# Mutating a minibinder against a Hymenobacter DUF4279 protein

The target is a DUF4279 domain-containing protein from Hymenobacter sp. PAMC 26628: MLCDLRFSAKDFDIDDAVAMLHFKPYRIWRQGEIANGRTNKIFPDSGFLVAASETDFNFFQQQITDVIAFATVHQDDLQKVKGLMEKSREPSLWFDFGIETRMFNVGVQIDFLPVELLALCAKINAGIKITQYHPSSEGGEESTD

The starting binder has 91 residues: GKEALLKALSAEIEAVPDSDADDDDNSFKSPKGQRQYKKAFKKAYKLVEKNGDVSAKEVLLAAYDGDISEELEGLIAYRILRIIRLAKEAQ

The two are predicted to dock like this:
Amino acid sequence: MLCDLRFSAKDFDIDDAVAMLHFKPYRIWRQGEIANGRTNKIFPDSGFLVAASETDFNFFQQQITDVIAFATVHQDDLQKVKGLMEKSREPSLWFDFGIETRMFNVGVQIDFLPVELLALCAKINAGIKITQYHPSSEGGEESTD
Amino acid sequence: GKEALLKALSAEIEAVPDSDADDDDNSFKSPKGQRQYKKAFKKAYKLVEKNGDVSAKEVLLAAYDGDISEELEGLIAYRILRIIRLAKEAQ
Repeated sequence: MLCDLRFSAKDFDIDDAVAMLHFKPYRIWRQGEIANGRTNKIFPDSGFLVAASETDFNFFQQQITDVIAFATVHQDDLQKVKGLMEKSREPSLWFDFGIETRMFNVGVQIDFLPVELLALCAKINAGIKITQYHPSSEGGEESTD
Repeated sequence: GKEALLKALSAEIEAVPDSDADDDDNSFKSPKGQRQYKKAFKKAYKLVEKNGDVSAKEVLLAAYDGDISEELEGLIAYRILRIIRLAKEAQ
């Protein structure tokens, strides 16, 4: 989705974990299951994705507002996820904001991360990932050098 | 409309080279990544051709391939959704 909360870890029961949650992950993977049947590649961890915002890639500040609202509504679930991190091996948790870069149109791009977002992330030990997309498809033909 | 959307999707499909090289690199620059990109755009094209439009949920499903990197899946979804947005703004 457009901003996801992503959790992953090793050596825990993902199905039991998801069963405790009121928010509904749209994707789940399980350590040791085959990720690629052609190469027999397996998932090295278990985890899930849940949509924290469905706001479009060009409205980053609204995605942040949605995430703050999501964290408020689902604070009990997020505390359960924090508990899973403490009981599992190699845990990771982050909000992945998918945004469109504006640098093809402007000389300066400024995005503001308010203290409220930083405080909620610190409380649950969540990282902030910013994934910037370029609108151009030029990478196919001309990017091969 | 529908015709503008199909044209934009077809242009993206044609911009990506064909390759059958086998690799385990899922980046957009790799042969495997380019095949996954083209496959997803073809799925979106078929949905628009049949139904006149494609939803955000259908786009996410078209981008997912079980063995696709998160970065490439995100890029595919972003670019299809951008094409849809621009087609709606042009009406």

The binder's fourth helix sets Tyr78 against target Phe57, Glu100, Tyr133, His134 and Pro135. Binder Arg82 and Arg85 form salt bridges with target Glu100, and Arg85 also reaches target Asp56. Binder Glu70 and Glu73 pair with target Arg6 and Arg27, while Leu60, on helix 3, touches target Met1. All structures and outcomes here are computed, not measured. Each mutant is made from the template, the best design so far.

1. How do Tyr64 to Ile and Asp67 to Glu change binding? Prediction: They erode it. In the loop before helix 4, Ile64 trades packing against target Arg27 for a backbone hydrogen bond, while Glu67 stays on target Asn36. The binder shifts and Arg85 loses its bridge to target Glu100, which may explain the decline.

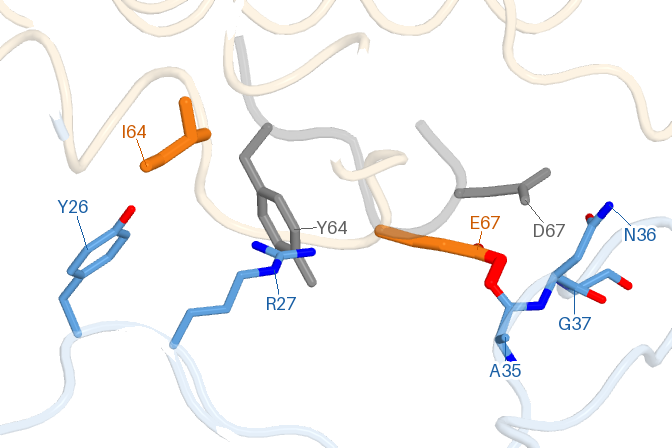
Tyr64 to Ile and Asp67 to Glu near target Arg27 and Asn36, with old side chains gray, new ones orange and target residues blue. In every panel, a dashed line is a polar contact in that particular model; the text goes by what most predictions agree on, which may be fewer bonds.

2. Do Ala15 to His, Tyr78 to Met and Arg82 to Tyr raise, lower or preserve binding? Prediction: They lower it sharply. No reliable complex emerges. Ala15 has no stable target contact, so the likelier cause lies on helix 4, which loses Tyr78's broad ring and both residues' polar links to target Glu100.

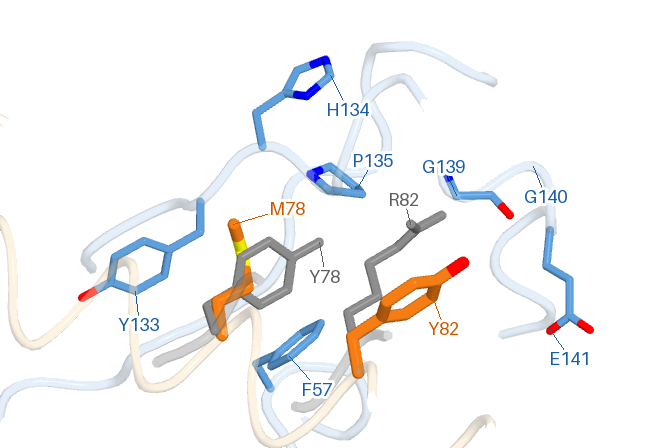
Tyr78 to Met and Arg82 to Tyr near target Phe57, Tyr133 and Pro135.

3. Say we introduce Ala77 to Phe, Arg82 to Phe and Arg85 to Tyr. Gain, loss or no real change? Prediction: A large loss. The binder's placement becomes uncertain. Three new rings on helix 4 add bulk, and none supplies the positive charge that plausibly suits target Asp56 and Glu100.

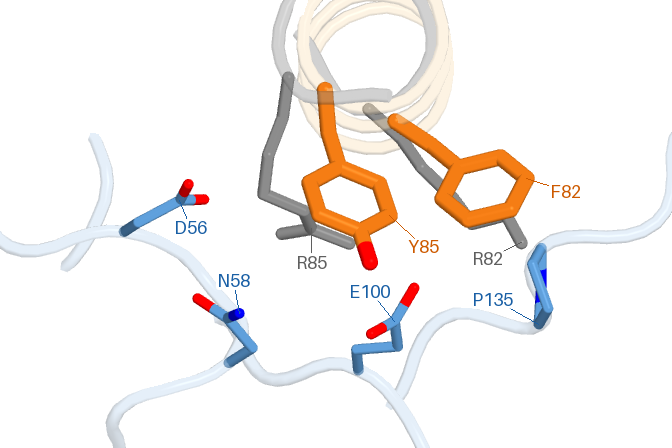
Arg82 to Phe and Arg85 to Tyr, laid onto the template's pose, near target Asp56 and Glu100.

4. With Gly74 to Asn and Arg85 to Val, does the binder become less sticky? Prediction: Yes, less sticky. Valine cannot replace arginine's salt bridges, and asparagine might crowd target Tyr133, which Gly74 only grazes. Without a dependable pose, both explanations are tentative.

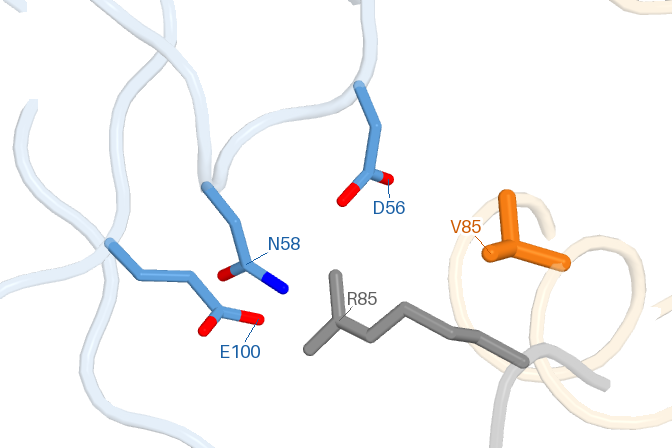
Arg85 to Val near target Asp56, Asn58 and Glu100.

5. Are Ala15 to Ile, Gln34 to Pro and Arg85 to Lys expected to increase affinity? Prediction: No; a large decrease is expected. The binder finds no convincing position. Lysine keeps the charge but may not span target Asp56 and Glu100 as arginine does. Neither Ala15 nor Gln34 steadily contacts the target, though proline could disrupt helix 2.

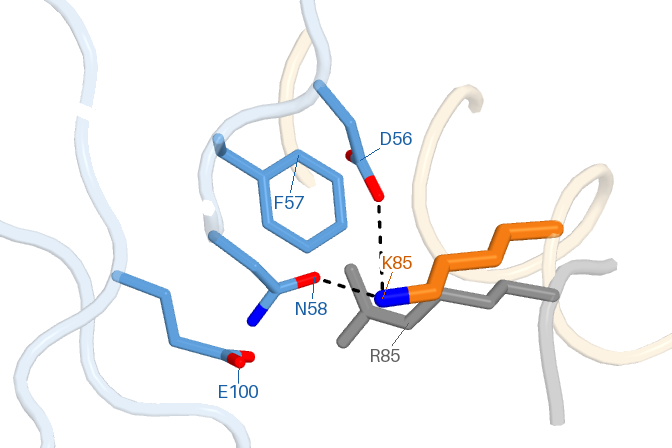
Arg85 to Lys near target Asp56, Phe57 and Glu100.

6. Do Glu12 to Leu, Leu60 to Ala, Leu81 to Asp and Arg85 to Met make a better or worse binder? Prediction: A far worse one. No trustworthy pose remains. Probable costs include Arg85's bridges, Glu12's hydrogen bond to target Ser137, and the nonpolar contacts of Leu60 and Leu81 with target Met1 and Phe57.

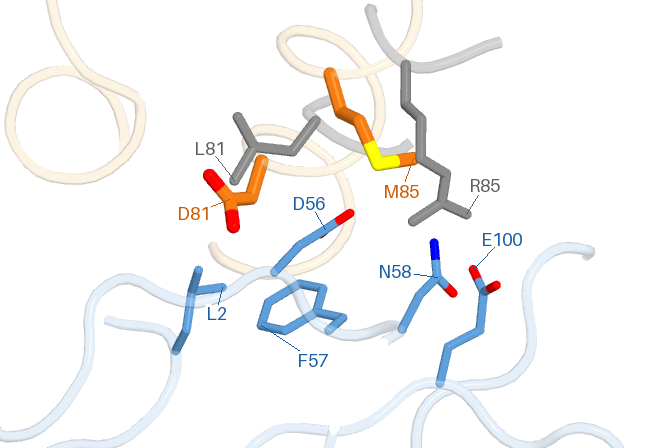
Leu81 to Asp and Arg85 to Met near target Asp56, Phe57 and Glu100.

7. How do Phe28 to Tyr, Asp67 to Glu, Glu73 to Gln and Arg79 to His change binding? Prediction: They leave it about as is. The binder shifts, giving up Glu73's bridge to target Arg27, Asp67's hydrogen bond to target Asn36 and Arg79's bonds to the target backbone at His134 and Ser136. These links seem dispensable here, and position 28 stays off the interface. The starting design remains the template.

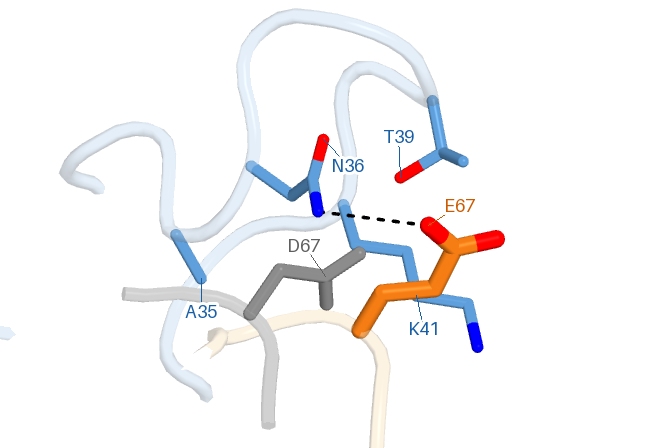
Asp67 to Glu near target Asn36, Thr39 and Lys41.

8. Do Lys57 to Ile, Leu60 to Lys and Leu61 to Glu raise, lower or preserve binding? Prediction: They raise it. The pose shifts and two idle helix 3 positions engage: Ile57 rests on target Tyr26 and Ala51, while Glu61 meets target Tyr26 and bridges to Arg27. Lys60 leaves target Met1 for Leu2, a salt bridge with Asp4 and a backbone hydrogen bond with Arg27. Added packing and matched charges probably act together. This becomes the template.

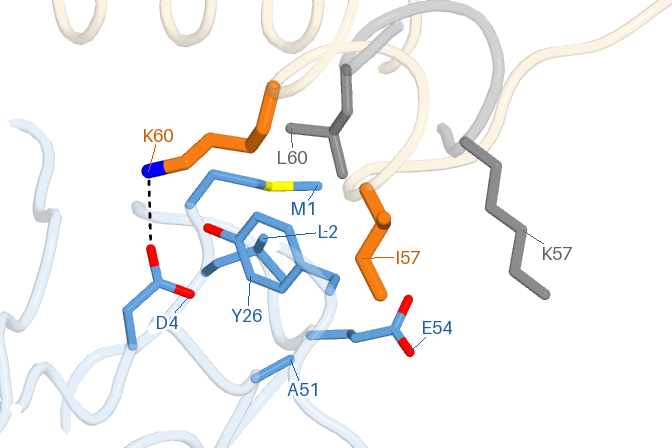
Lys57 to Ile and Leu60 to Lys near target Asp4, Tyr26 and Ala51.

9. Say we introduce Glu61 to Arg, Leu75 to Ile and Tyr78 to Leu. Gain, loss or no real change? Prediction: Loss. Arg61 cannot pair with the like-charged target Arg27. Leu78 retains some packing but loses target His134, Pro135 and the hydrogen bond to Glu100. Ile75's closer contact with target Tyr133 apparently fails to compensate.

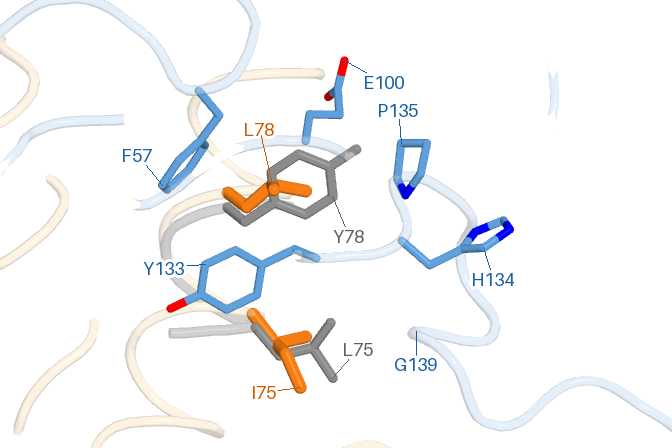
Leu75 to Ile and Tyr78 to Leu near target Phe57, Glu100 and Tyr133.

10. With Asp65 to Leu and Arg82 to Gln, does the binder become less sticky? Prediction: No, about equally sticky. Position 65 loses its backbone hydrogen bond to target Asn36, but binder Asp67 gains a bond there. Gln82 still touches target Phe57 without bridging to Glu100, suggesting that this bridge is optional. The template is unchanged.

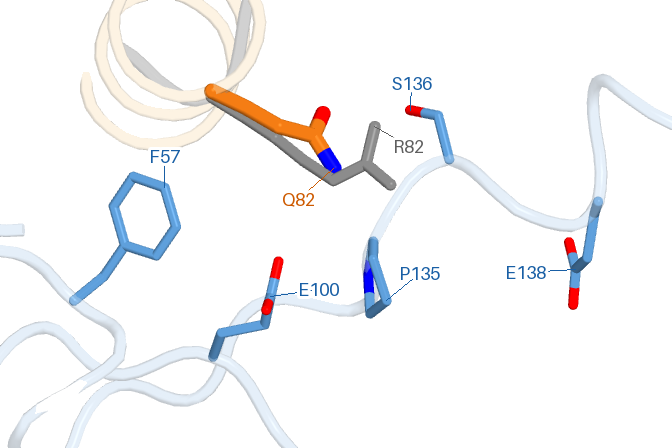
Arg82 to Gln near target Phe57, Glu100 and Pro135.

11. Are Ala56 to Val, Lys60 to Asp, Glu70 to Trp and Leu75 to Tyr expected to increase affinity? Prediction: No; a decrease is expected. Asp60 faces target Asp4 with a like charge, and Trp70 swaps a bridge to target Lys129 for packing on Trp29. Val56 and Tyr75 keep their target neighbours, so the lost charge pairs are the likelier cause.

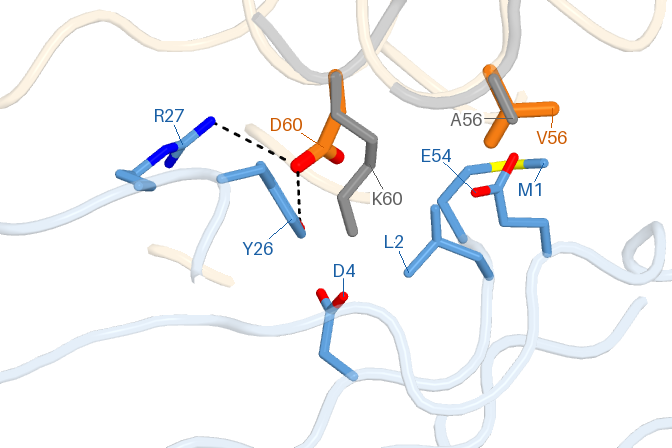
Ala56 to Val and Lys60 to Asp near target Met1, Leu2 and Asp4.

12. Do Lys60 to Gln and Lys88 to Arg make a better or worse binder? Prediction: A better one. Gln60 gives up the bridge to target Asp4 but hydrogen-bonds to the target's Met1 backbone and lies against Tyr26. Position 88 has no stable contact either way. New bonds from binder Asp67 and Arg79 to target Lys41 and Ser136 may help. Both mutations join the template.

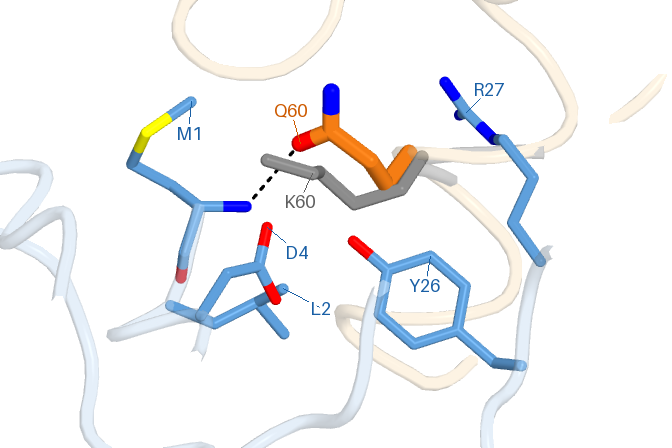
Lys60 to Gln near target Met1, Asp4 and Tyr26.

13. How do Lys29 to Asp, Phe41 to Leu, Leu47 to His and Gln60 to Lys change binding? Prediction: They boost it. Lys60 recovers its links to target Leu2, Asp4 and Arg27. Loop position 29 lets go of target Glu141, and positions 41 and 47, on helix 2, remain off the interface. Since the opposite swap at 60 also accompanies a gain, the contacts do not settle the cause. This becomes the template.

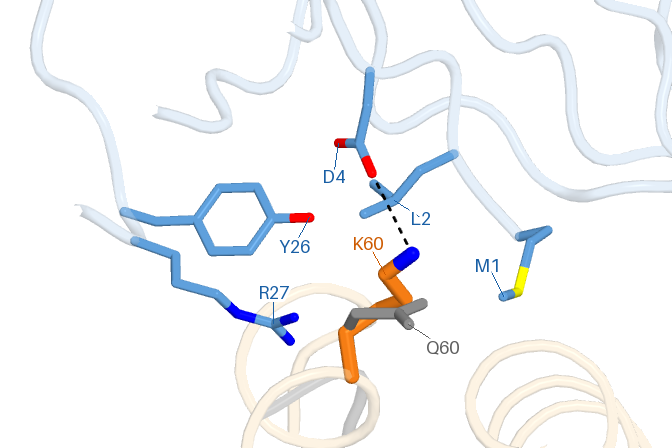
Gln60 to Lys near target Leu2, Asp4 and Arg27.

14. Do Glu12 to Arg, Glu61 to Val, Arg79 to Tyr and Arg82 to Asp raise, lower or preserve binding? Prediction: They lower it. Val61 loses the bridge to target Arg27, and Asp82 puts a negative charge beside target Glu100. These costs seem to outweigh removing Glu12's like charge near target Glu138 and packing Tyr79 against target Ser136.

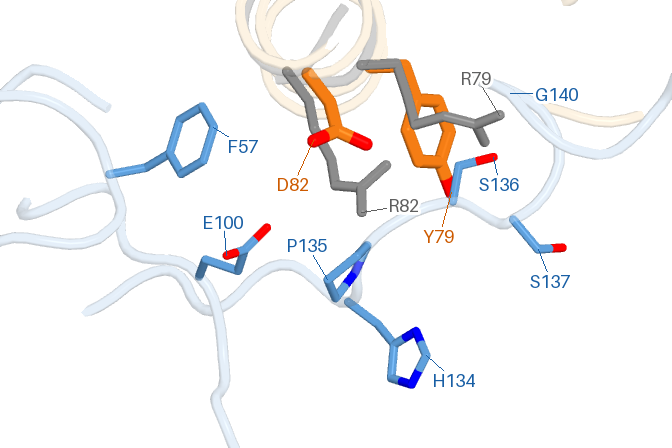
Arg79 to Tyr and Arg82 to Asp near target Glu100 and Ser136.

15. Say we introduce Ala56 to Tyr, Lys60 to Leu and Leu81 to Gln. Gain, loss or no real change? Prediction: Loss. Leu60 touches target Tyr26 but offers none of the polar bonds of lysine or glutamine. Gln81 keeps target Phe57 and loses Met1. Tyr56 reaches both, yet its bulk may displace binder Ile57, which loses target Leu2, Ala51 and Glu54.

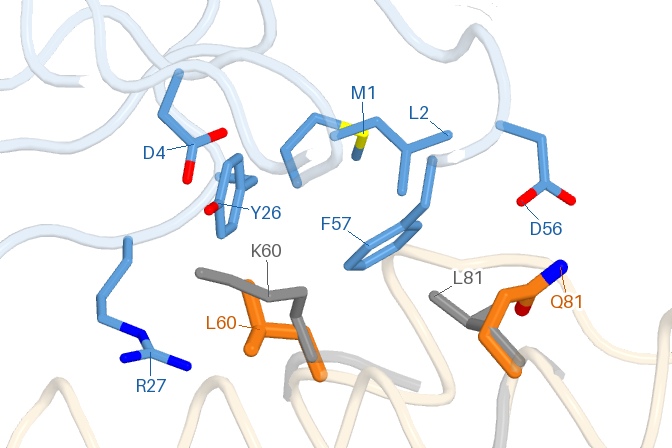
Lys60 to Leu and Leu81 to Gln near target Asp4, Tyr26 and Phe57.

16. With Ile57 to Lys and Glu61 to Phe, does the binder become less sticky? Prediction: Yes, much less sticky. Lys57 touches only target Met1, where isoleucine nestles among Leu2, Tyr26, Ala51 and Glu54. Phe61 stays on target Tyr26 but cannot bridge to Arg27. Together these changes probably loosen helix 3.

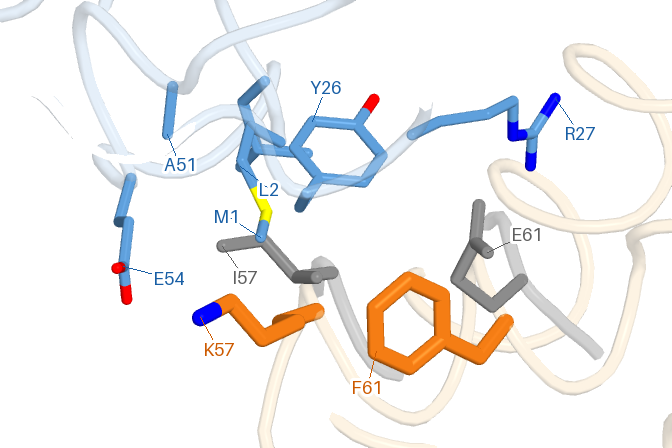
Ile57 to Lys and Glu61 to Phe near target Tyr26, Arg27 and Ala51.

The best design is mutant 13, predicted to bind far better than the start, with a confidently modelled interface. It carries Lys29 to Asp, Phe41 to Leu, Leu47 to His, Lys57 to Ile, Leu60 to Lys, Leu61 to Glu and Lys88 to Arg.

Its sequence is: GKEALLKALSAEIEAVPDSDADDDDNSFDSPKGQRQYKKALKKAYKHVEKNGDVSAIEVKEAAYDGDISEELEGLIAYRILRIIRLAREAQ

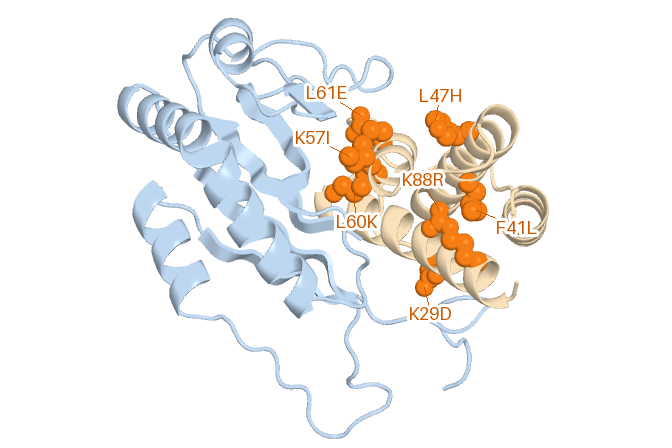
The final complex, target pale blue and binder pale orange, with side chains that differ from the start as orange spheres.

The predictions favor a binder that engages this target with both helices 3 and 4, although no mutation is tested alone. On helix 4, they favor tyrosine at 78, packing among target Phe57, Tyr133 and Pro135 and bonding to Glu100; nonpolar leucine at 81 against target Phe57; and arginine at 85 facing target Asp56 and Glu100. Position 82 accepts arginine or glutamine. On helix 3, they favor isoleucine at 57 against target Tyr26 and Ala51, glutamate at 61 opposite target Arg27, and a long polar side chain, lysine or glutamine, at 60.

The predictions disfavor acids at binder positions 60 and 82, beside target Asp4 and Glu100. They also argue against giving up Ile57's packing, Glu61's charge or Tyr78's ring, and against replacing Arg85, since every mutant lacking it loses a reliable pose.